# Designing a minibinder for a FeoA-like protein

The target is the ferrous iron transporter FeoA-like domain-containing protein from Desulfobulbales.

Target sequence: MHCCCGTERKGTGLSSSFPLAFAGEGEKVKIVFFRGGAVMRERLLSMGICPEDEIVIVQKHDGGAVLVAREGNRVALGGGMAHKINVIRC

Starting binder sequence: SMEDELFALLPEYLRRGFSKLSPTAKKIAVELLEKASIPGEFYELLLDREDKAEDEGDADTVAADEALLDFFHEFYTKVIKPAYEAAQ

The two are predicted to dock like this:
Amino acid sequence: MHCCCGTERKGTGLSSSFPLAFAGEGEKVKIVFFRGGAVMRERLLSMGICPEDEIVIVQKHDGGAVLVAREGNRVALGGGMAHKINVIRC
Amino acid sequence: SMEDELFALLPEYLRRGFSKLSPTAKKIAVELLEKASIPGEFYELLLDREDKAEDEGDADTVAADEALLDFFHEFYTKVIKPAYEAAQ
């Protein structure tokens, strides 16, 4: 059991992943997968948001929108995007 | 369970904000409340709808789904998260 050996579960899931929109300020998380269609995936990738990247939530805004930091670069993600990025806590 | 108790609060919380929701958003919210039994299920059904609306839906449906996501995030922040923190 690689990083899933902790077996954290949310009521419906076996993985510990959750939407970025619900991460707290200052929290460090790792991106595990995107949901939604190919258009959303390509948009996120073009912004430098990739699976396995570790990010820190710098600020949270209404609707789940977040400002995140990745290796010193800051990226603003709207609520629609933040709900489609699944992460795990590091 | 905590999830059952929290879900029981969702319809009333939603009704308090109904005047801010479009007719389309209200219809979607009612349909999701009939299908879901816990807050997480309501949220997952909403995400599934929003994904399809972006591919196939009109602008009104897309806006309605986005408004409901904003609403659910508020419910999480003001009701769900504090309830779990208080239970610790």

All structures and effects of sequence changes described here come from computational prediction, not from measurement.

## Helix 4 and the surface around target His83

What happens when H73N puts asparagine in place of the binder's His73, on helix 4?

The modelled interaction gets weaker than in the starting design. His73 hydrogen-bonds to the backbone of target Ala21 and rests against that residue and the target's Phe22, Gly63, Gly64 and His83. Asparagine can also form hydrogen bonds, but probably cannot fill this space as a ring does. The candidate has no reliable predicted placement, so its own contacts are unknown.

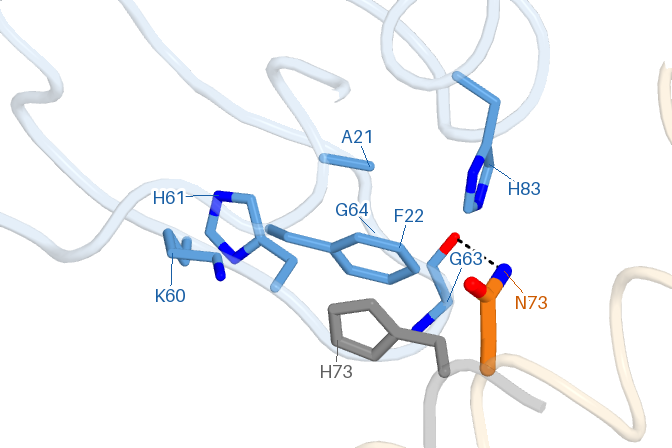
Position 73 in H73N, with the old side chain gray, the new one orange, and target residues including Ala21, Phe22 and His83 blue. These views use one predicted model apiece and draw its polar contacts as dashes; the text follows the consensus of the predictions, so the two can differ.

How does L69T, one turn earlier on the same helix, compare with the starting design?

It is expected to reduce affinity greatly. Binder Leu69 lies against target His83, whereas the threonine candidate cannot be positioned with confidence. Threonine is shorter and carries a hydroxyl, which may be costly to bury where a nonpolar side chain covered the target's ring.

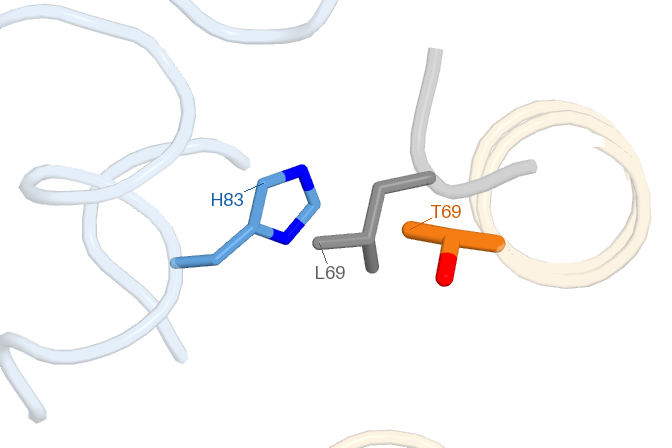
The L69T replacement beside target His83.

What does a nonpolar side chain do at binder position 73, as in H73I?

This replacement is expected to hurt badly, and the starting design remains the best so far. No dependable arrangement of the complex emerges. Isoleucine lacks both histidine's flat ring and its ability to hydrogen-bond to target Ala21. Together with H73N, this suggests that neither polarity nor bulk alone is enough here.

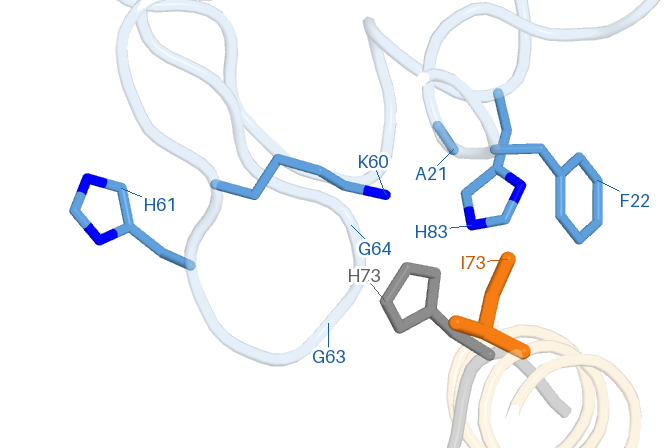
The H73I replacement among target residues including Ala21, Phe22, Gly63, Gly64 and His83.

What follows when F71A removes an aromatic ring from helix 4?

The modelled interaction gets stronger, and F71A is carried forward in the new best design so far. Neither phenylalanine nor alanine at binder position 71 keeps a consistent contact with the target, so the contacts do not explain the gain. Alanine favors helices, which makes an indirect effect through the binder's fold possible.

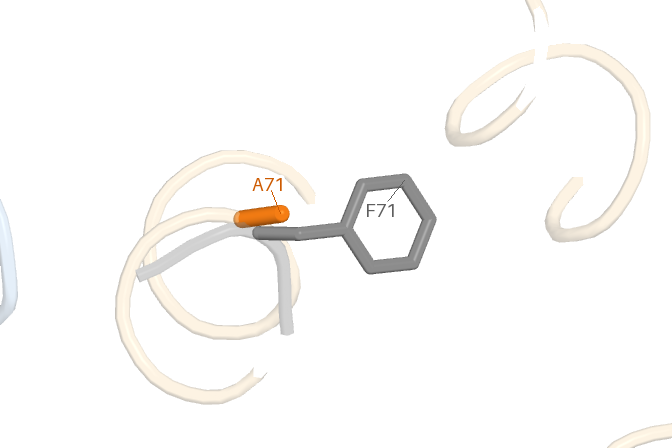
The F71A replacement, with no target residue near enough to be drawn.

## The aromatic patch and the charges on either side

How does the best design so far respond to Y43N/D48Q, both on helix 3?

Predicted affinity falls sharply. Binder Tyr43 nestles against target Pro19, Phe22 and His83 and hydrogen-bonds to His83, while binder Asp48 forms a salt bridge with target Arg35. The replacements remove the ring from one site and the charge from the other, leaving the binder's placement uncertain. Either loss could matter, and this candidate cannot separate them.

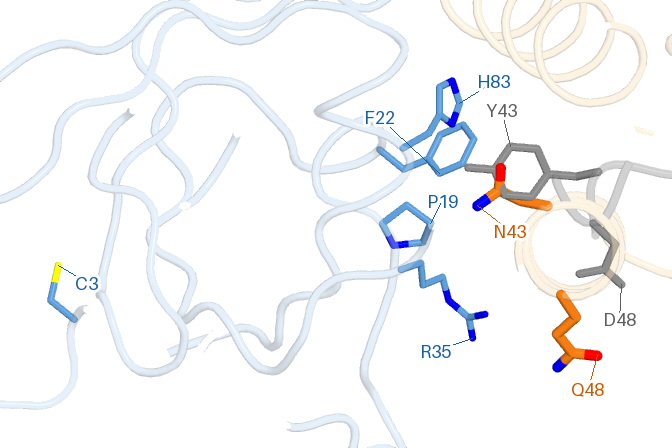
The Y43N/D48Q replacements with target residues including Pro19, Phe22, Arg35 and His83.

What is the effect of D70A/E74R, which makes helix 4 less negative?

The pair is expected to enhance affinity, and both replacements join F71A in the best design so far. Binder Asp70 sits against target Gly63, which the new alanine only grazes. Binder Glu74 has no lasting target partner, but Arg74 lies along target Asp62 and forms a salt bridge with it. The new charge pair is a plausible cause, as is the removal of acids near an acidic target residue, but neither replacement is tested alone.

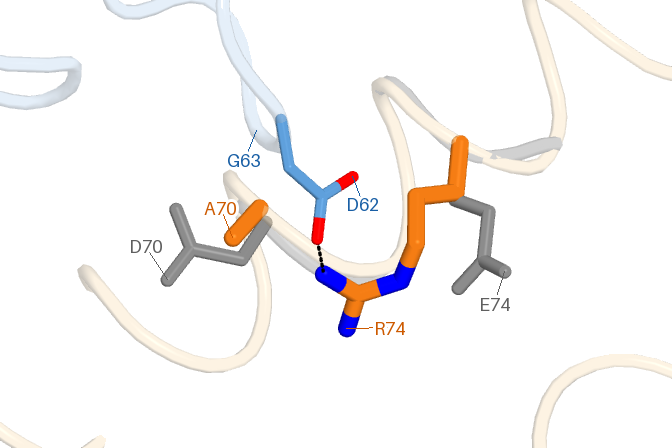
The D70A/E74R replacements near target Asp62 and Gly63.

Back on helix 3, what comes of exchanging a glutamate for serine with E50S?

It is expected to help, and the best design so far now includes it. The salt bridge from binder Glu50 to target Lys84 becomes a hydrogen bond from Ser50, and binder Glu66 gains a contact with target Gly80. Because the binder's Asp51 and Glu54 also pair with Lys84, another acid may be redundant. A small, neutral partner could ease crowding among like charges while still engaging the lysine.

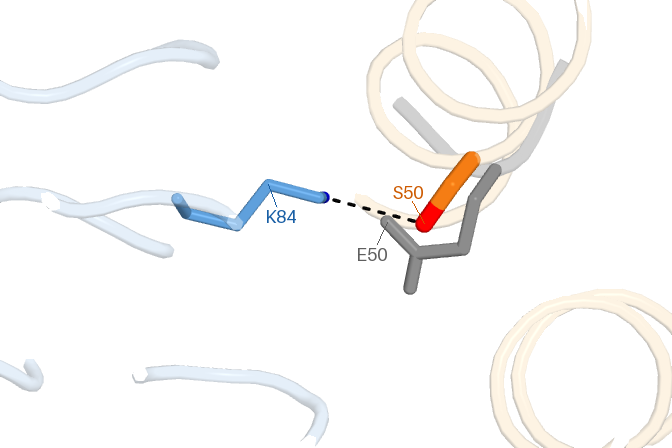
The E50S replacement next to target Lys84.

How does glutamine fare at binder position 43, with Y43Q as the only replacement?

The modelled interaction becomes much weaker. Gln43 still meets target Phe22, but loses the tyrosine's contacts with target Pro19 and His83, including the hydrogen bond. A flexible amide seems a poor substitute for a broad ring spanning this cluster of cyclic side chains. Losing the tyrosine could therefore be enough to explain Y43N/D48Q, although the effect of D48Q remains unknown.

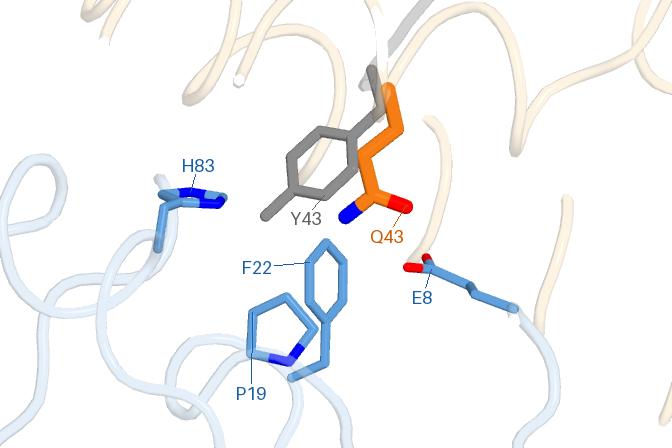
The Y43Q replacement with target Glu8, Pro19, Phe22 and His83.

## From target Arg35 and its loop to His83 and Lys84

Does D55A, farther along helix 3, change the prediction?

Expected affinity is essentially unchanged, and the replacement is not kept. Binder Asp55 only brushes target Gly37 and Ala38, and alanine makes no persistent contact. The position appears to lie at the rim, where there is little to lose.

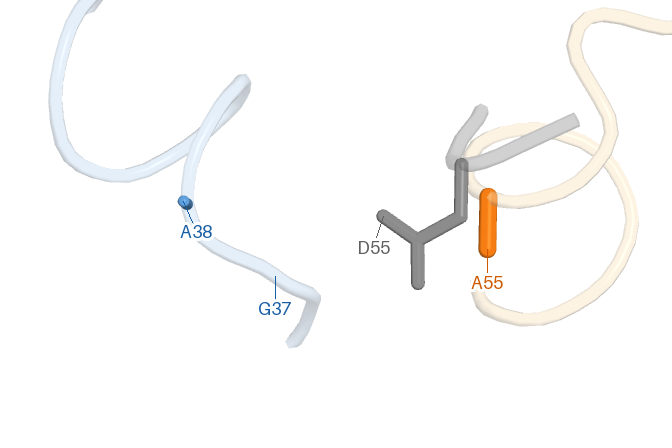
The D55A replacement near target Gly37 and Ala38.

Y43F/D51N removes a hydroxyl and a charge while roughly preserving both shapes. What is the result?

This candidate is expected to reduce affinity. Binder Phe43 still covers target Pro19, Phe22 and His83, but cannot hydrogen-bond to His83. Binder Asp51 forms salt bridges with target Arg35 and Lys84, whereas Asn51 hydrogen-bonds to Lys84 and the backbone of Arg35, staying against target Gly36.

Nearby, the binder's Leu47 and Asp48 lose their hold on Arg35, while its Asp55 gains contact with target Gly37 and hydrogen bonds to the backbone of target Ala38 and Val39. The gains apparently fail to offset the losses, though the cost cannot be assigned to either replacement.

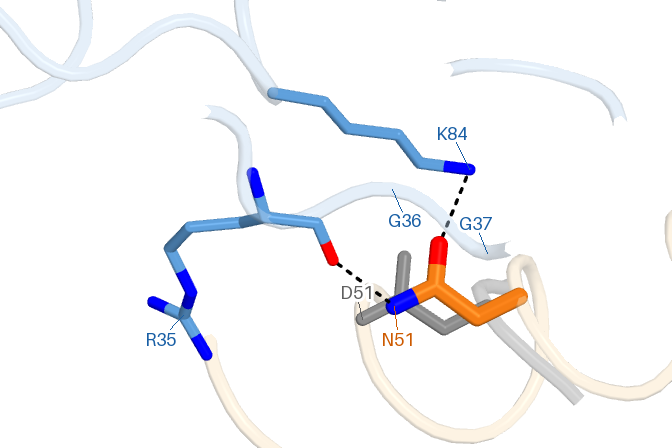
The D51N replacement with target Arg35, Gly36, Gly37 and Lys84.

What happens when E44Q/L69F neutralizes an acid on helix 3 and enlarges a side chain on helix 4?

The modelled interaction weakens. Binder Glu44 forms a salt bridge with target Arg35, which Gln44 hardly reaches. Binder Phe69 keeps the leucine's contact with target His83 and extends to target Lys84. The lost charge pair may outweigh that extra contact, or the larger ring may itself fit poorly.

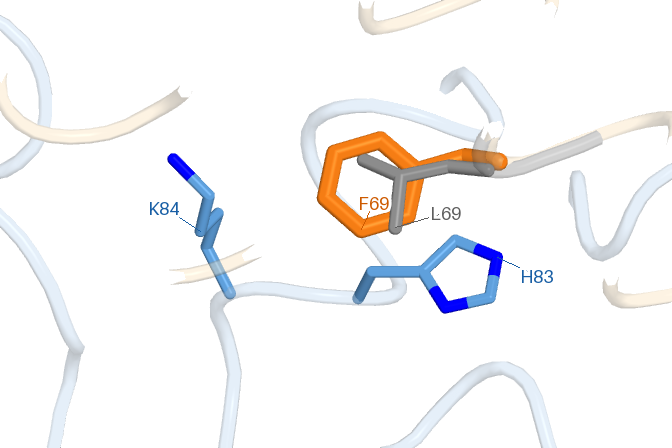
The L69F replacement beside target His83 and Lys84.

How does a histidine ring serve at binder position 69, in L69H?

It is expected to hurt a great deal. His69 touches target His83, as leucine does, but binder Glu66 loses its contact with target Gly80. Threonine and histidine differ in size and shape, yet both are polar and both fare poorly here. The likely lesson is that this contact calls for a nonpolar surface.

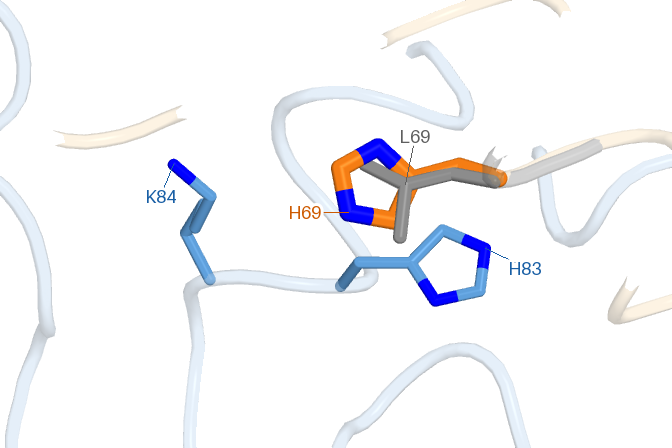
The L69H replacement beside target His83.

What does D51Q do by placing a longer, neutral side chain on helix 3?

Affinity is expected to drop. Binder Gln51 remains against target Gly36 but lacks the aspartate's salt bridges to target Arg35 and Lys84, and binder Leu47 also loses touch with Lys84. A short acid seems well suited to sit between these positive groups, a reading consistent with the earlier candidate containing D51N.

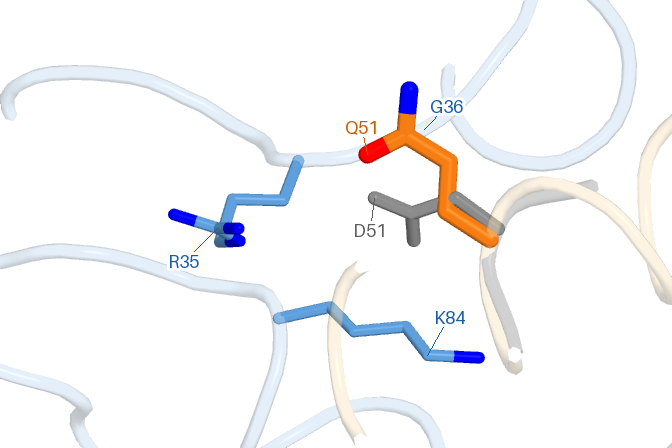
The D51Q replacement among target Arg35, Gly36 and Lys84.

## Side chains surrounding target His83

With Y43I, how does a branched hydrocarbon compare with the binder's tyrosine?

The modelled interaction gets far weaker. Ile43 makes only glancing contact with target His83, losing the hydrogen bond and the packing against target Pro19 and Phe22. Hydrophobic character alone appears insufficient: the patch probably needs the reach and flat face of an aromatic ring.

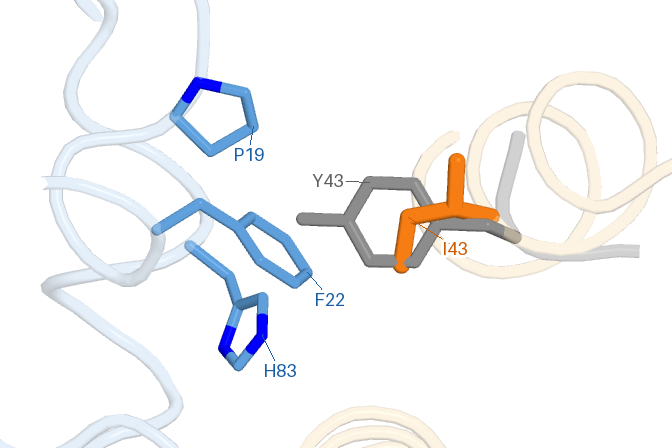
The Y43I replacement with target Pro19, Phe22 and His83.

What is the effect of shortening the binder's Leu69 with L69V?

Predicted affinity stays about level, so the best design so far keeps leucine. Val69 preserves the contact with target His83, although binder Leu47 no longer meets target Lys84. Valine is close to threonine in shape, so the contrast with L69T points to polarity, more than size, as that candidate's problem. The comparison is imperfect because L69T is made in the starting design.

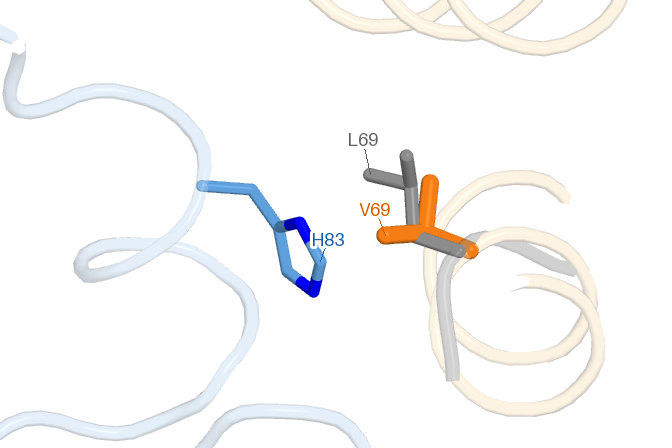
The L69V replacement beside target His83.

How does L47E/E66W fare, with an acid added to helix 3 and a large ring to helix 4?

The combination is expected to reduce affinity steeply. Binder Leu47 lies against target Arg35, His83 and Lys84. Glu47 stays against Arg35 and His83 and forms a salt bridge and a backbone hydrogen bond with Lys84. Binder Trp66 keeps the glutamate's contact with target Gly80 and adds target Met40.

These contacts look favorable and do not by themselves explain the loss, but the binder also shifts on the target. Burying a charge at position 47 or accommodating the tryptophan could disturb the overall fit.

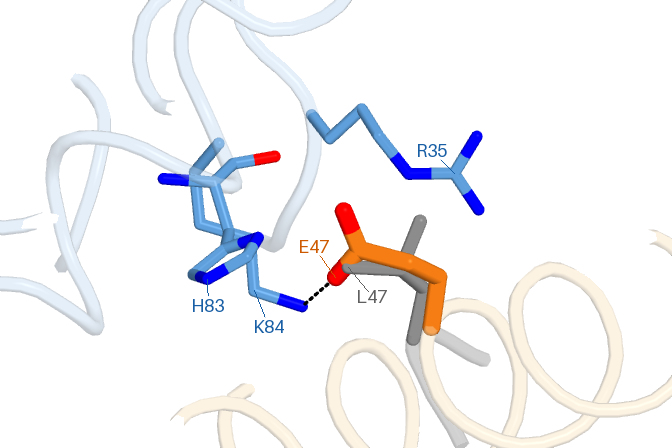
The L47E replacement with target Arg35, His83 and Lys84.

What happens when L47Y/A70Y places a tyrosine on each of these helices?

The pair is expected to hurt severely, and no trustworthy placement of the binder results. In the best design so far, binder Leu47 fits among target Arg35, His83 and Lys84, and binder Ala70 rests on target Gly63. Either site may lack room for tyrosine, but the candidate does not show which.

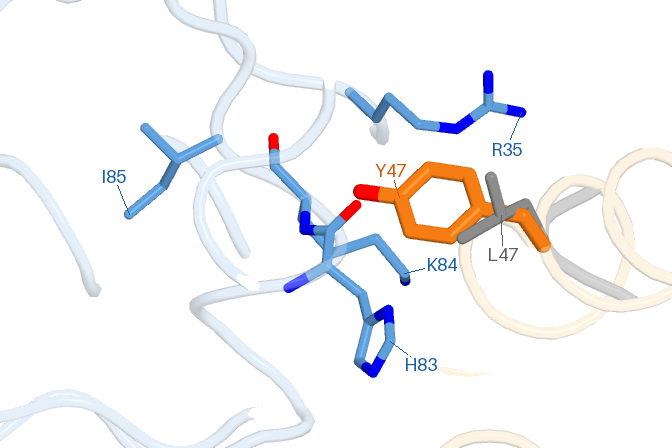
The L47Y replacement, overlaid on the earlier design's pose, with target Arg35, His83, Lys84 and Ile85.

## The interface as a whole

The best design overall carries E50S/D70A/F71A/E74R. Its modelled interaction is much stronger than that of the starting design, and its interface is predicted with confidence.

Final binder sequence: SMEDELFALLPEYLRRGFSKLSPTAKKIAVELLEKASIPGEFYELLLDRSDKAEDEGDADTVAADEALLAAFHRFYTKVIKPAYEAAQ

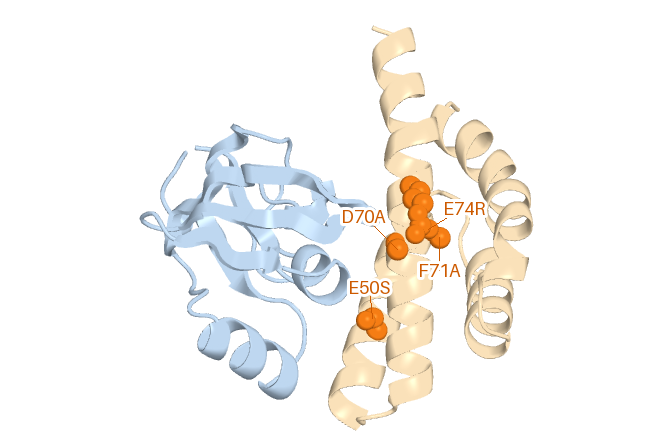
The whole final complex, with the target pale blue, the binder pale orange and the side chains that differ from the start as orange spheres.

The predictions favor a binder that covers the target's Pro19, Ala21, Phe22 and His83 with closely fitting side chains. Binder position 43 does best with tyrosine, which offers both a ring and a hydrogen bond, and position 73 with histidine, which in the final design bonds to the backbone of target Ala21 and Gly64. Position 69 suits a modest nonpolar residue, leucine or valine. The binder's Leu47 and Tyr76 complete this surface, although Leu47 is replaced only in pairs and Tyr76 is never varied.

Around that center, the predictions favor complementary charges: acids at binder positions 44, 48 and 51 facing target Arg35, and at 51 and 54 facing target Lys84, with the clearest evidence for Asp51. Serine is preferred to another acid at binder position 50. On helix 4, alanine is favored at 71, as is the combination of Ala70 with Arg74 opposite target Asp62.

The changes to avoid, according to these predictions, are removing the ring at binder position 43 or 73, placing a polar residue at 69 and neutralizing 51. Charge or bulk at 47 and large rings at 66 or 70 also call for caution, though that evidence comes only from paired replacements.